# Reading a nanobody interface against a Xanthomonadales argininosuccinate lyase

The target is a protein from Xanthomonadales annotated as argininosuccinate lyase, possibly just one domain of it. The site consists of a glycine-rich loop, the strand that follows it and a few neighboring residues. The binder is a 125-residue nanobody (VHH), numbered sequentially rather than by an antibody scheme. Every structure and binding outcome here is computed, not measured.

Target sequence: MRTVLLALSLFALPAVSHAYSFTITNSSSSRITGVEVSEDGRSWGYFDIGRGIPAGTSTEVVWDSSTDDSGCEWQVRATFADESVSDPTSFDFCEEDLEIEFDD

Starting binder: QVQLVESGGGSVQAGGSLRLSCVASGDISSIYFVGWFRQAPGKEREGVAALDIPSGLKYYADSVKGRFTVSLDNAKNTVYLQMNSLKPEDTALYYCAASDDDGYIDLDDSEFDYWGQGTQVTVSA

The predicted pose of the binder on its target:
């Protein structure tokens, strides 16, 4: 009868995934020795932070490519050289220029 | 056995840019961590930026993040510090430093084994 099929350019929207990287700022007085991330609060993975993040510095942290099809919301916690551990806190990692600051 | 030679210092007006270079020579195969420090007159020497060579991770003091960028040119054994949006507070003698320690390291001048002689940066209002 009528077959007006508009060519929809709706496929420009990619599957939402975390950004390539984010920034960690260590505003504490202790070196960060580990940064862990969890989607479900039970299974935890580690970011590669080399030899840690010195107190009073910021660094860019890069997601492992094995997580490219993962979601946006992850809990993060940090372990410090004084053996303290931050409380897990959720962040939206699909946000461009995300900065996570630790201050204890 | 490691030699570090800084260059690229000078005088600029506030808002200007400078690029510092640090050429490394000698037994550099065991260098794991390189950094930039600065000392203003009457102040303690402070860490500005650093690079962990194995991981490629870069670290910045809060006072310079977003304005300074550290980078490495492996072909030239040269570490750079690109300094943008310079402020009078950035006026200091800038040092390149390196560590052959393969453990955890703080951005503290006592943790670095090798030092250059420094290059002066002066930022006028």

In the starting model, the binder's CDR2 lies along target residues Ile49 to Thr59. Binder Tyr32, Asp52 and part of CDR3 gather around target Arg51, while CDR3 also reaches target Arg31. Each variant is built on the current lead, the best design so far, and compared with it.

## D52E, Y104F, I105M and L107V

The predicted effect of D52E, Y104F, I105M and L107V is unfavorable. In the lead, binder Asp52 forms a salt bridge with target Arg51, and Tyr104 rests against target Arg31, Arg51 and Gly52. Binder Ile105 only grazes the target, while Leu107 covers target Pro54 and Thr57. Each substitution looks conservative, yet together they leave no reliable bound model, so the cause cannot be traced.

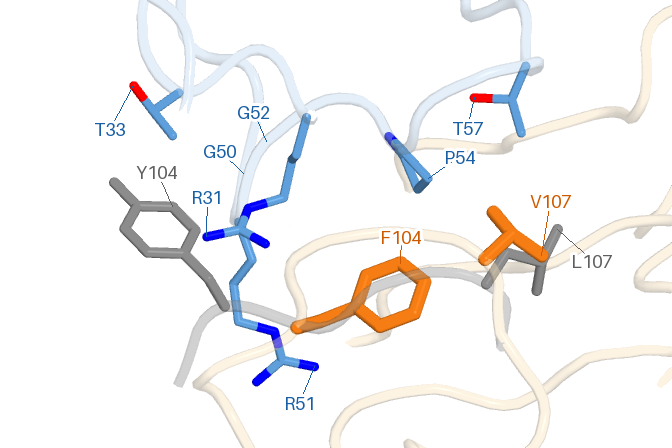
Y104F and L107V, overlaid on the earlier pose near target Arg31, Arg51, Pro54 and Thr57, with old side chains gray, new ones orange and target residues blue. Dashes in these pictures mark polar contacts in a single prediction; the text follows the consensus of the predictions, so the two can differ.

## D52N, L57F, D101Q and Y104R

With D52N, L57F, D101Q and Y104R, predicted binding goes down, and the binder has no dependable placement. Binder Leu57 normally touches target Ile49, and the backbone of Asp101 hydrogen-bonds to target Arg51. The variant removes two acids and adds a positive charge near the target's arginines, so electrostatics is a plausible culprit.

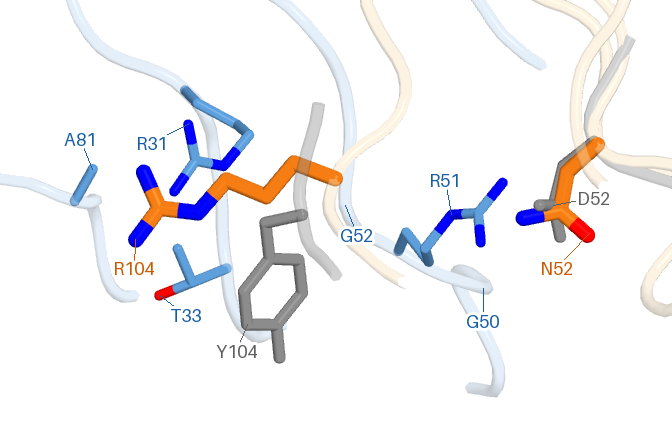
Y104R and D52N, overlaid on the earlier pose near target Arg31, Arg51 and Gly52.

## Y104W

The Y104W variant is predicted to bind about as strongly as the current lead. Where tyrosine packs against target Arg31, Arg51 and Gly52, tryptophan merely brushes Arg51. Losing that packing costs little, which suggests this CDR3 side chain is not a main anchor. Tyr104 stays.

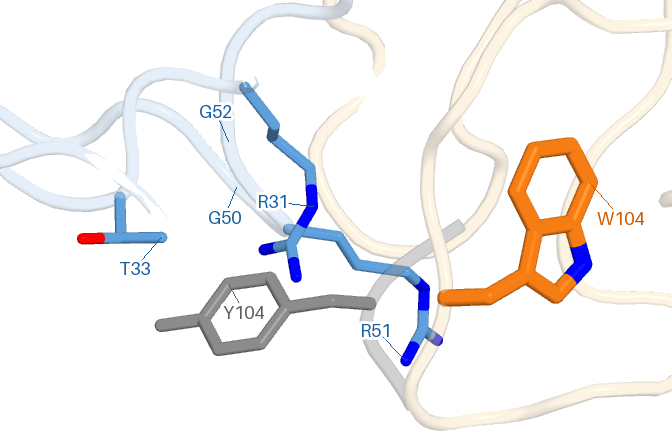
Y104W beside target Arg31, Arg51 and Gly52.

## D52Y

Given D52Y, the binder is expected to bind worse. This CDR2 substitution trades the carboxylate paired with target Arg51 for a large neutral ring, and the model no longer settles on a pose. Lost charge pairing, crowding or both could be responsible.

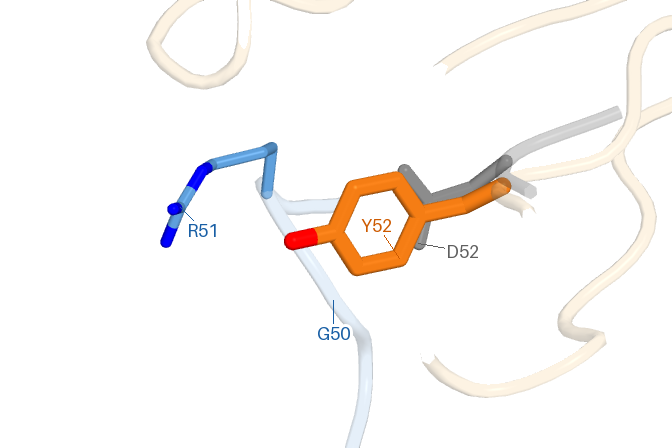
D52Y beside target Gly50 and Arg51.

## F33G, D101N, Y104F and I105E

Together, F33G, D101N, Y104F and I105E weaken predicted binding. All four binder positions lie by target Arg51, although Phe33 and Ile105 scarcely reach it. No trustworthy complex emerges. Removing a ring in CDR1 and charging a hydrophobic position in CDR3 might unsettle the binder's own loops, but nothing isolates either effect.

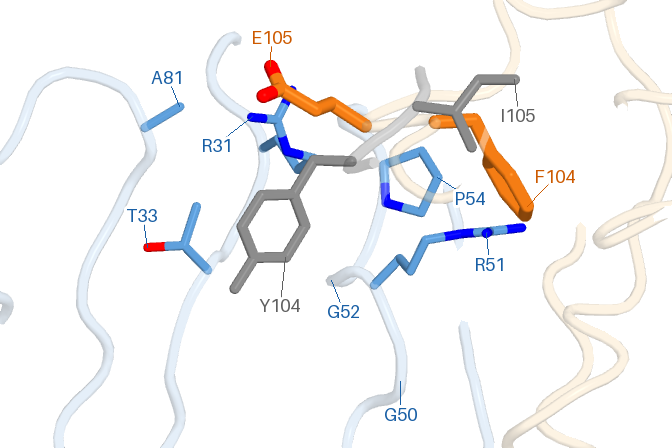
Y104F and I105E, overlaid on the earlier pose near target Arg31, Arg51 and Pro54.

## K58Y and Y104H

The thing to know about K58Y with Y104H is that the pair is predicted to weaken the interaction. Binder Lys58 hydrogen-bonds to target Thr59 through its backbone, which tyrosine could also do. Histidine offers a smaller, more polar ring than Tyr104 to the target's arginines. The resulting pose is too uncertain to show which change matters.

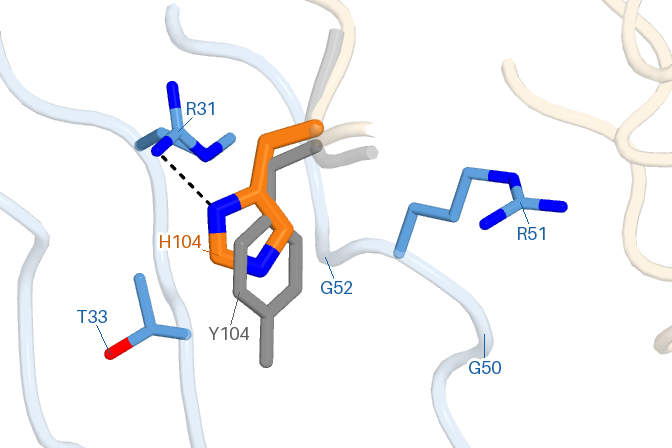
Y104H beside target Arg31, Arg51 and Gly52.

## Y32E and K58Y

Y32E with K58Y has a favorable predicted effect, and this variant becomes the lead. In CDR1, Tyr32's packing against target Arg51 gives way to a backbone hydrogen bond from Glu32. Binder Tyr58 keeps the backbone bond to target Thr59. Meanwhile, binder Tyr59 loses its hydrogen bond to target Ile49, and Tyr104 leaves target Gly52.

Making the binder more negative may suit this arginine-bearing site, though neither substitution can claim the gain alone. Since Tyr58 is acceptable here, suspicion for the previous result shifts toward His104.

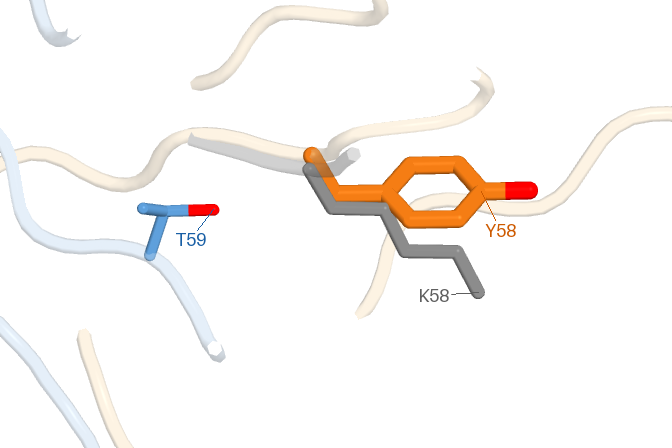
K58Y beside target Thr59.

## Y59L

Y59L sends predicted binding sharply down. The binder's CDR2 Tyr59 spreads across target Ile53, Pro54, Thr57 and Thr59, and hydrogen-bonds to the backbone of target Gly52. With leucine, no convincing pose remains. It is still hydrophobic but has neither the flat face nor the hydroxyl, so hydrophobicity alone appears insufficient.

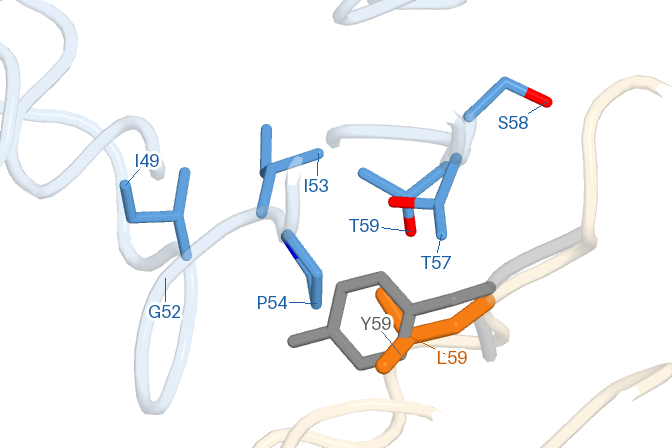
Y59L among target Gly52, Ile53, Pro54, Thr57 and Thr59.

## P54E, S55N, Y59F and D108S

The variant carrying P54E, S55N, Y59F and D108S is predicted to bind more strongly, and takes over as lead. Binder Pro54 and Ser55 hardly meet the target, whereas Glu54 forms a salt bridge with target Arg51 and Asn55 packs against target Gly50. Binder Phe59 gives up the hydrogen bond to target Gly52 but keeps the ring's packing. Position 108 makes no lasting contact either way.

Nearby, binder Glu32 exchanges its backbone bond for a salt bridge with target Arg51, and Phe33 closes in on the same arginine. Enclosing it more fully may explain the gain. The result also suggests that leucine's problem at binder position 59 is the missing ring.

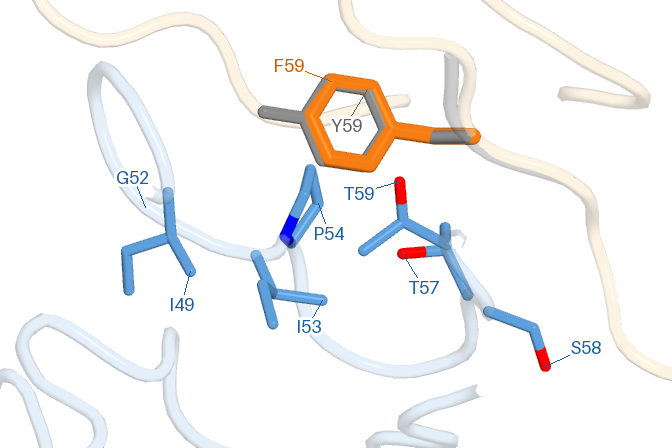
Y59F among target Ile53, Pro54, Thr57 and Thr59.

## E32D, F59W, D101S and Y104W

If the binder receives E32D, F59W, D101S and Y104W, it is predicted to bind far worse, and no pose is well supported. In this lead, binder Glu32 pairs with target Arg51, Tyr104 touches target Arg31 and Asp101 has no steady partner. Y104W had little computed effect in the starting design. Tryptophan may be too large for the patch that binder Phe59 covers, but the combination leaves that unproven.

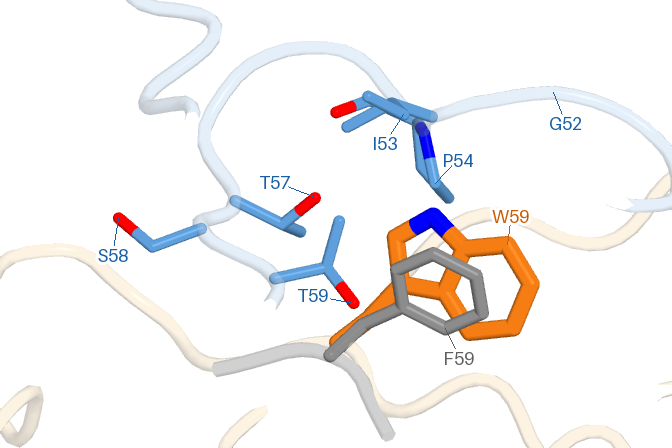
F59W, overlaid on the earlier pose among target Ile53, Pro54, Thr57 and Thr59.

## E32D, F33I, L57H and L107F

The set E32D, F33I, L57H and L107F weakens modelled binding, although each position keeps its partner. Binder Asp32 and Ile33 still meet target Arg51, His57 meets target Ile49, and Phe107 meets target Thr57. Binder Asp52 and Ile105 even add packing against the arginine. These contacts do not explain the decline, though polar histidine may be a poorer match for isoleucine.

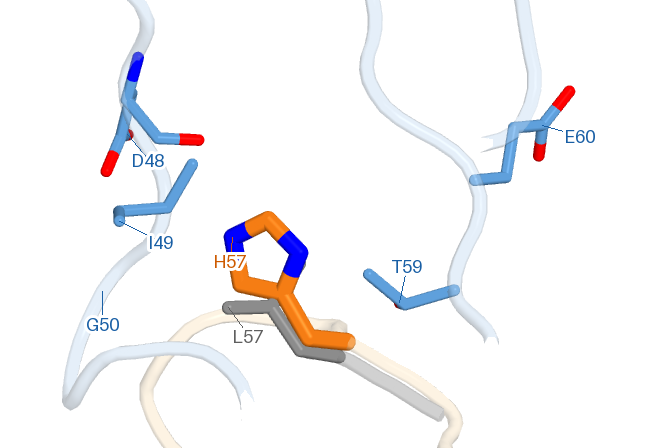
L57H near target Asp48, Ile49 and Gly50.

## E32Q and L107H

What matters about E32Q with L107H is that it greatly weakens the predicted interaction. Binder Gln32 cannot form a salt bridge with target Arg51, and His107 puts a polar ring where leucine rests on target Thr57. The model cannot place this variant with confidence, and either change or both could be the reason.

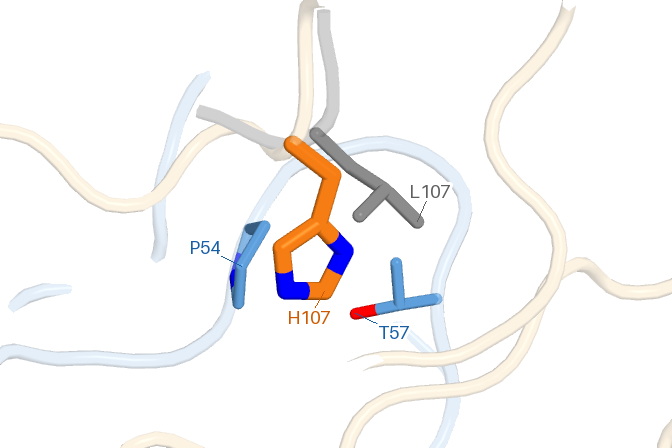
L107H, overlaid on the earlier pose near target Pro54 and Thr57.

## L57M and F59V

The computed effect of L57M with F59V is strongly unfavorable, with no credible docked structure. Methionine keeps a hydrophobic side chain at the binder position facing target Ile49. Valine, however, is much too short to cover the surface under binder Phe59. The leucine result makes the lost ring the likelier cause.

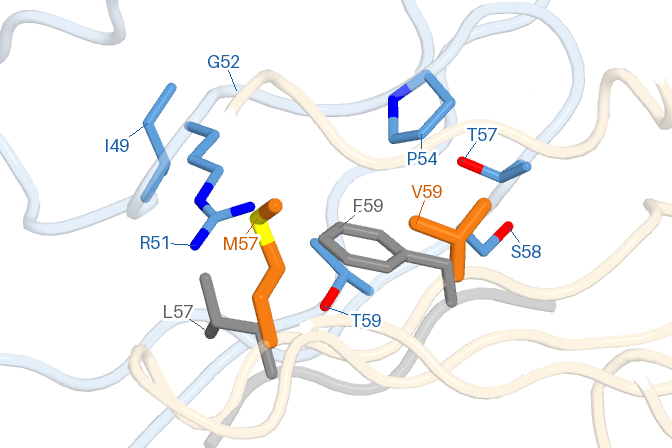
F59V and L57M, overlaid on the earlier pose near target Ile49, Pro54, Thr57 and Thr59.

## L57M, F59L, D102E and Y104D

With L57M, F59L, D102E and Y104D, predicted binding falls steeply and the pose is again unresolved. Binder Asp102 only skims target Arg51, while Tyr104 lies against target Arg31. Acids at these positions might seem well suited to arginines, but any benefit is hidden in a variant that again lacks the ring at binder position 59.

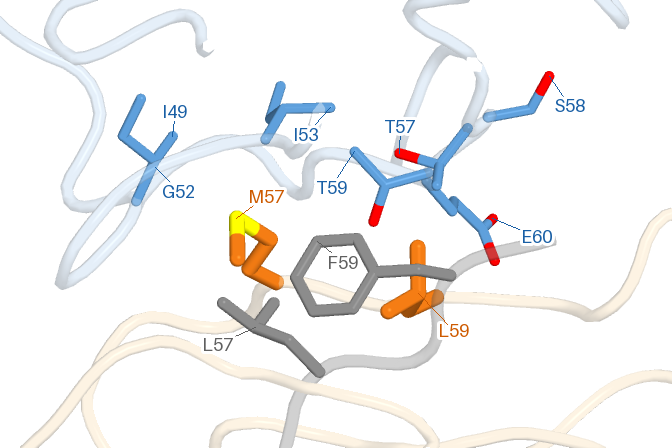
F59L and L57M near target Ile49, Ile53, Thr57 and Thr59.

## L57M

With L57M alone, the binder is predicted to bind more strongly, and this becomes the lead. Methionine contacts target Ile49 just as leucine does, so the gain may come from a flexible, unbranched chain fitting more closely. This also clarifies the L57M and F59V variant, which differs from this one only by valine at binder position 59.

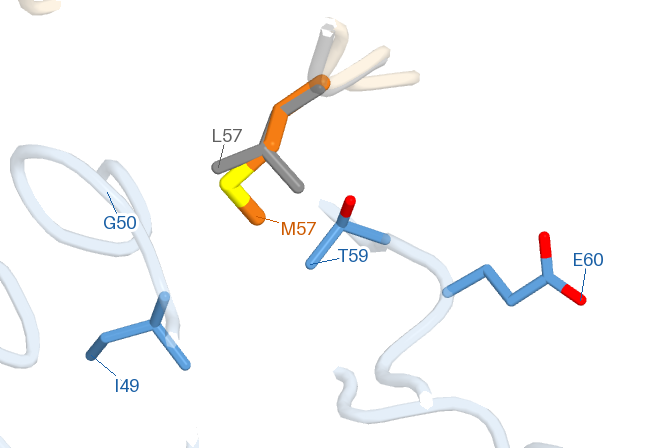
L57M near target Ile49, Gly50 and Thr59.

## E32W, S99A, I105V and E111D

Given E32W, S99A, I105V and E111D, the binder is predicted to bind better, so all four are carried forward. Binder Trp32 replaces a salt bridge to target Arg51 with packing, plausibly because an indole suits arginine's flat, positive guanidinium group. In CDR3, positions 99 and 111 have no persistent target contact, and Val105, like isoleucine, only grazes target Pro54.

Elsewhere, binder Asp106 gains a salt bridge with target Arg31, Asp52 loses its bridge to target Arg51, and Leu107 leaves target Thr57. The credit cannot be divided, but the salt bridges from binder positions 32 and 52 are evidently dispensable in this setting.

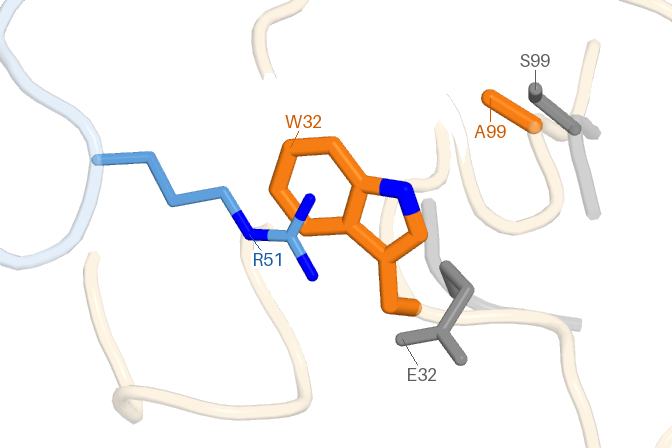
E32W and S99A, with target Arg51.

## D102R

D102R leaves predicted binding essentially as it is. Binder Asp102 has only a glancing contact with target Arg51, while Arg102 hydrogen-bonds to it through the backbone. That contact needs no particular side-chain charge, which may be why the reversal is tolerated. The lead keeps Asp102.

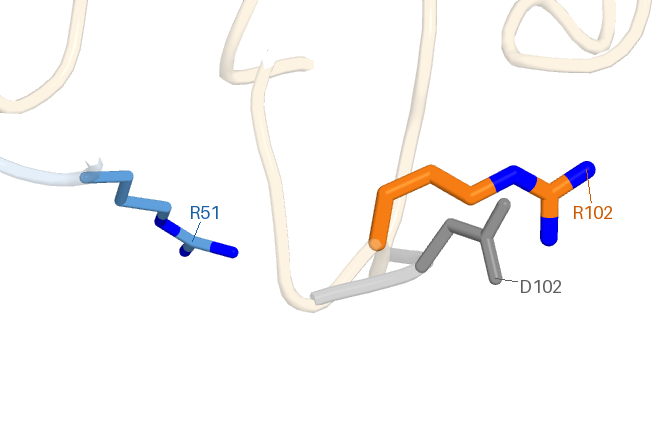
D102R beside target Arg51.

## The final design

The best design overall is the lead obtained with E32W, S99A, I105V and E111D. Relative to the start, it carries Y32W, P54E, S55N, L57M, K58Y, Y59F, S99A, I105V, D108S and E111D. It is predicted to bind far better, with a confidently modelled interface.

Final binder: QVQLVESGGGSVQAGGSLRLSCVASGDISSIWFVGWFRQAPGKEREGVAALDIENGMYFYADSVKGRFTVSLDNAKNTVYLQMNSLKPEDTALYYCAAADDDGYVDLSDSDFDYWGQGTQVTVSA

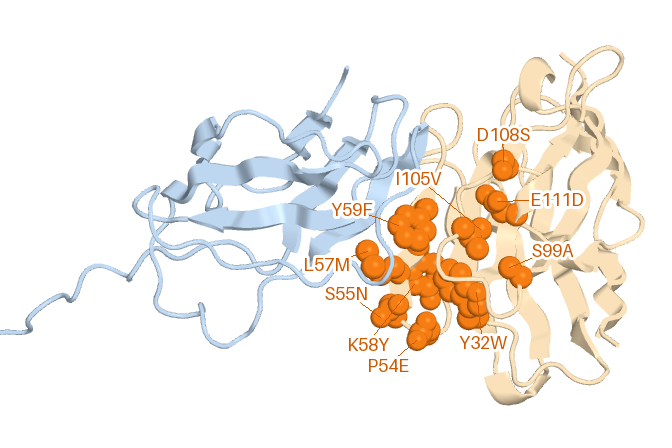
The whole final complex, with the target pale blue, the binder pale orange and side chains that differ from the start as orange spheres.

## What this target wants from a binder

The predictions favor a six-membered aromatic ring at binder position 59, covering target Ile53, Pro54, Thr57 and Thr59. Phenylalanine and tyrosine both serve. Beside it, they favor methionine at binder position 57 against target Ile49, with Asn55 resting on target Gly50. Binder Tyr58 and Tyr60 hold target Thr59 and Ser58 through their backbones. Framework Lys65, never varied, hydrogen-bonds to target Thr25 and Ser58 and pairs with target Glu99.

Around target Arg51, the favored arrangement mixes acids and aromatics. Binder Glu54 and Asp101 supply salt bridges, Trp32 and Tyr104 supply packing, and Gly103 adds a backbone hydrogen bond. Binder Asp106 and Tyr104 engage target Arg31.

The clearest things to avoid, by these predictions, are leucine or valine at binder position 59 and tyrosine at 52. Tryptophan at 59 and histidine at 57, 104 or 107 are suspect, but appear only in combinations. An extra contact is not reason enough to keep a substitution, since designs here can gain contacts without improving and lose salt bridges while predicted binding rises.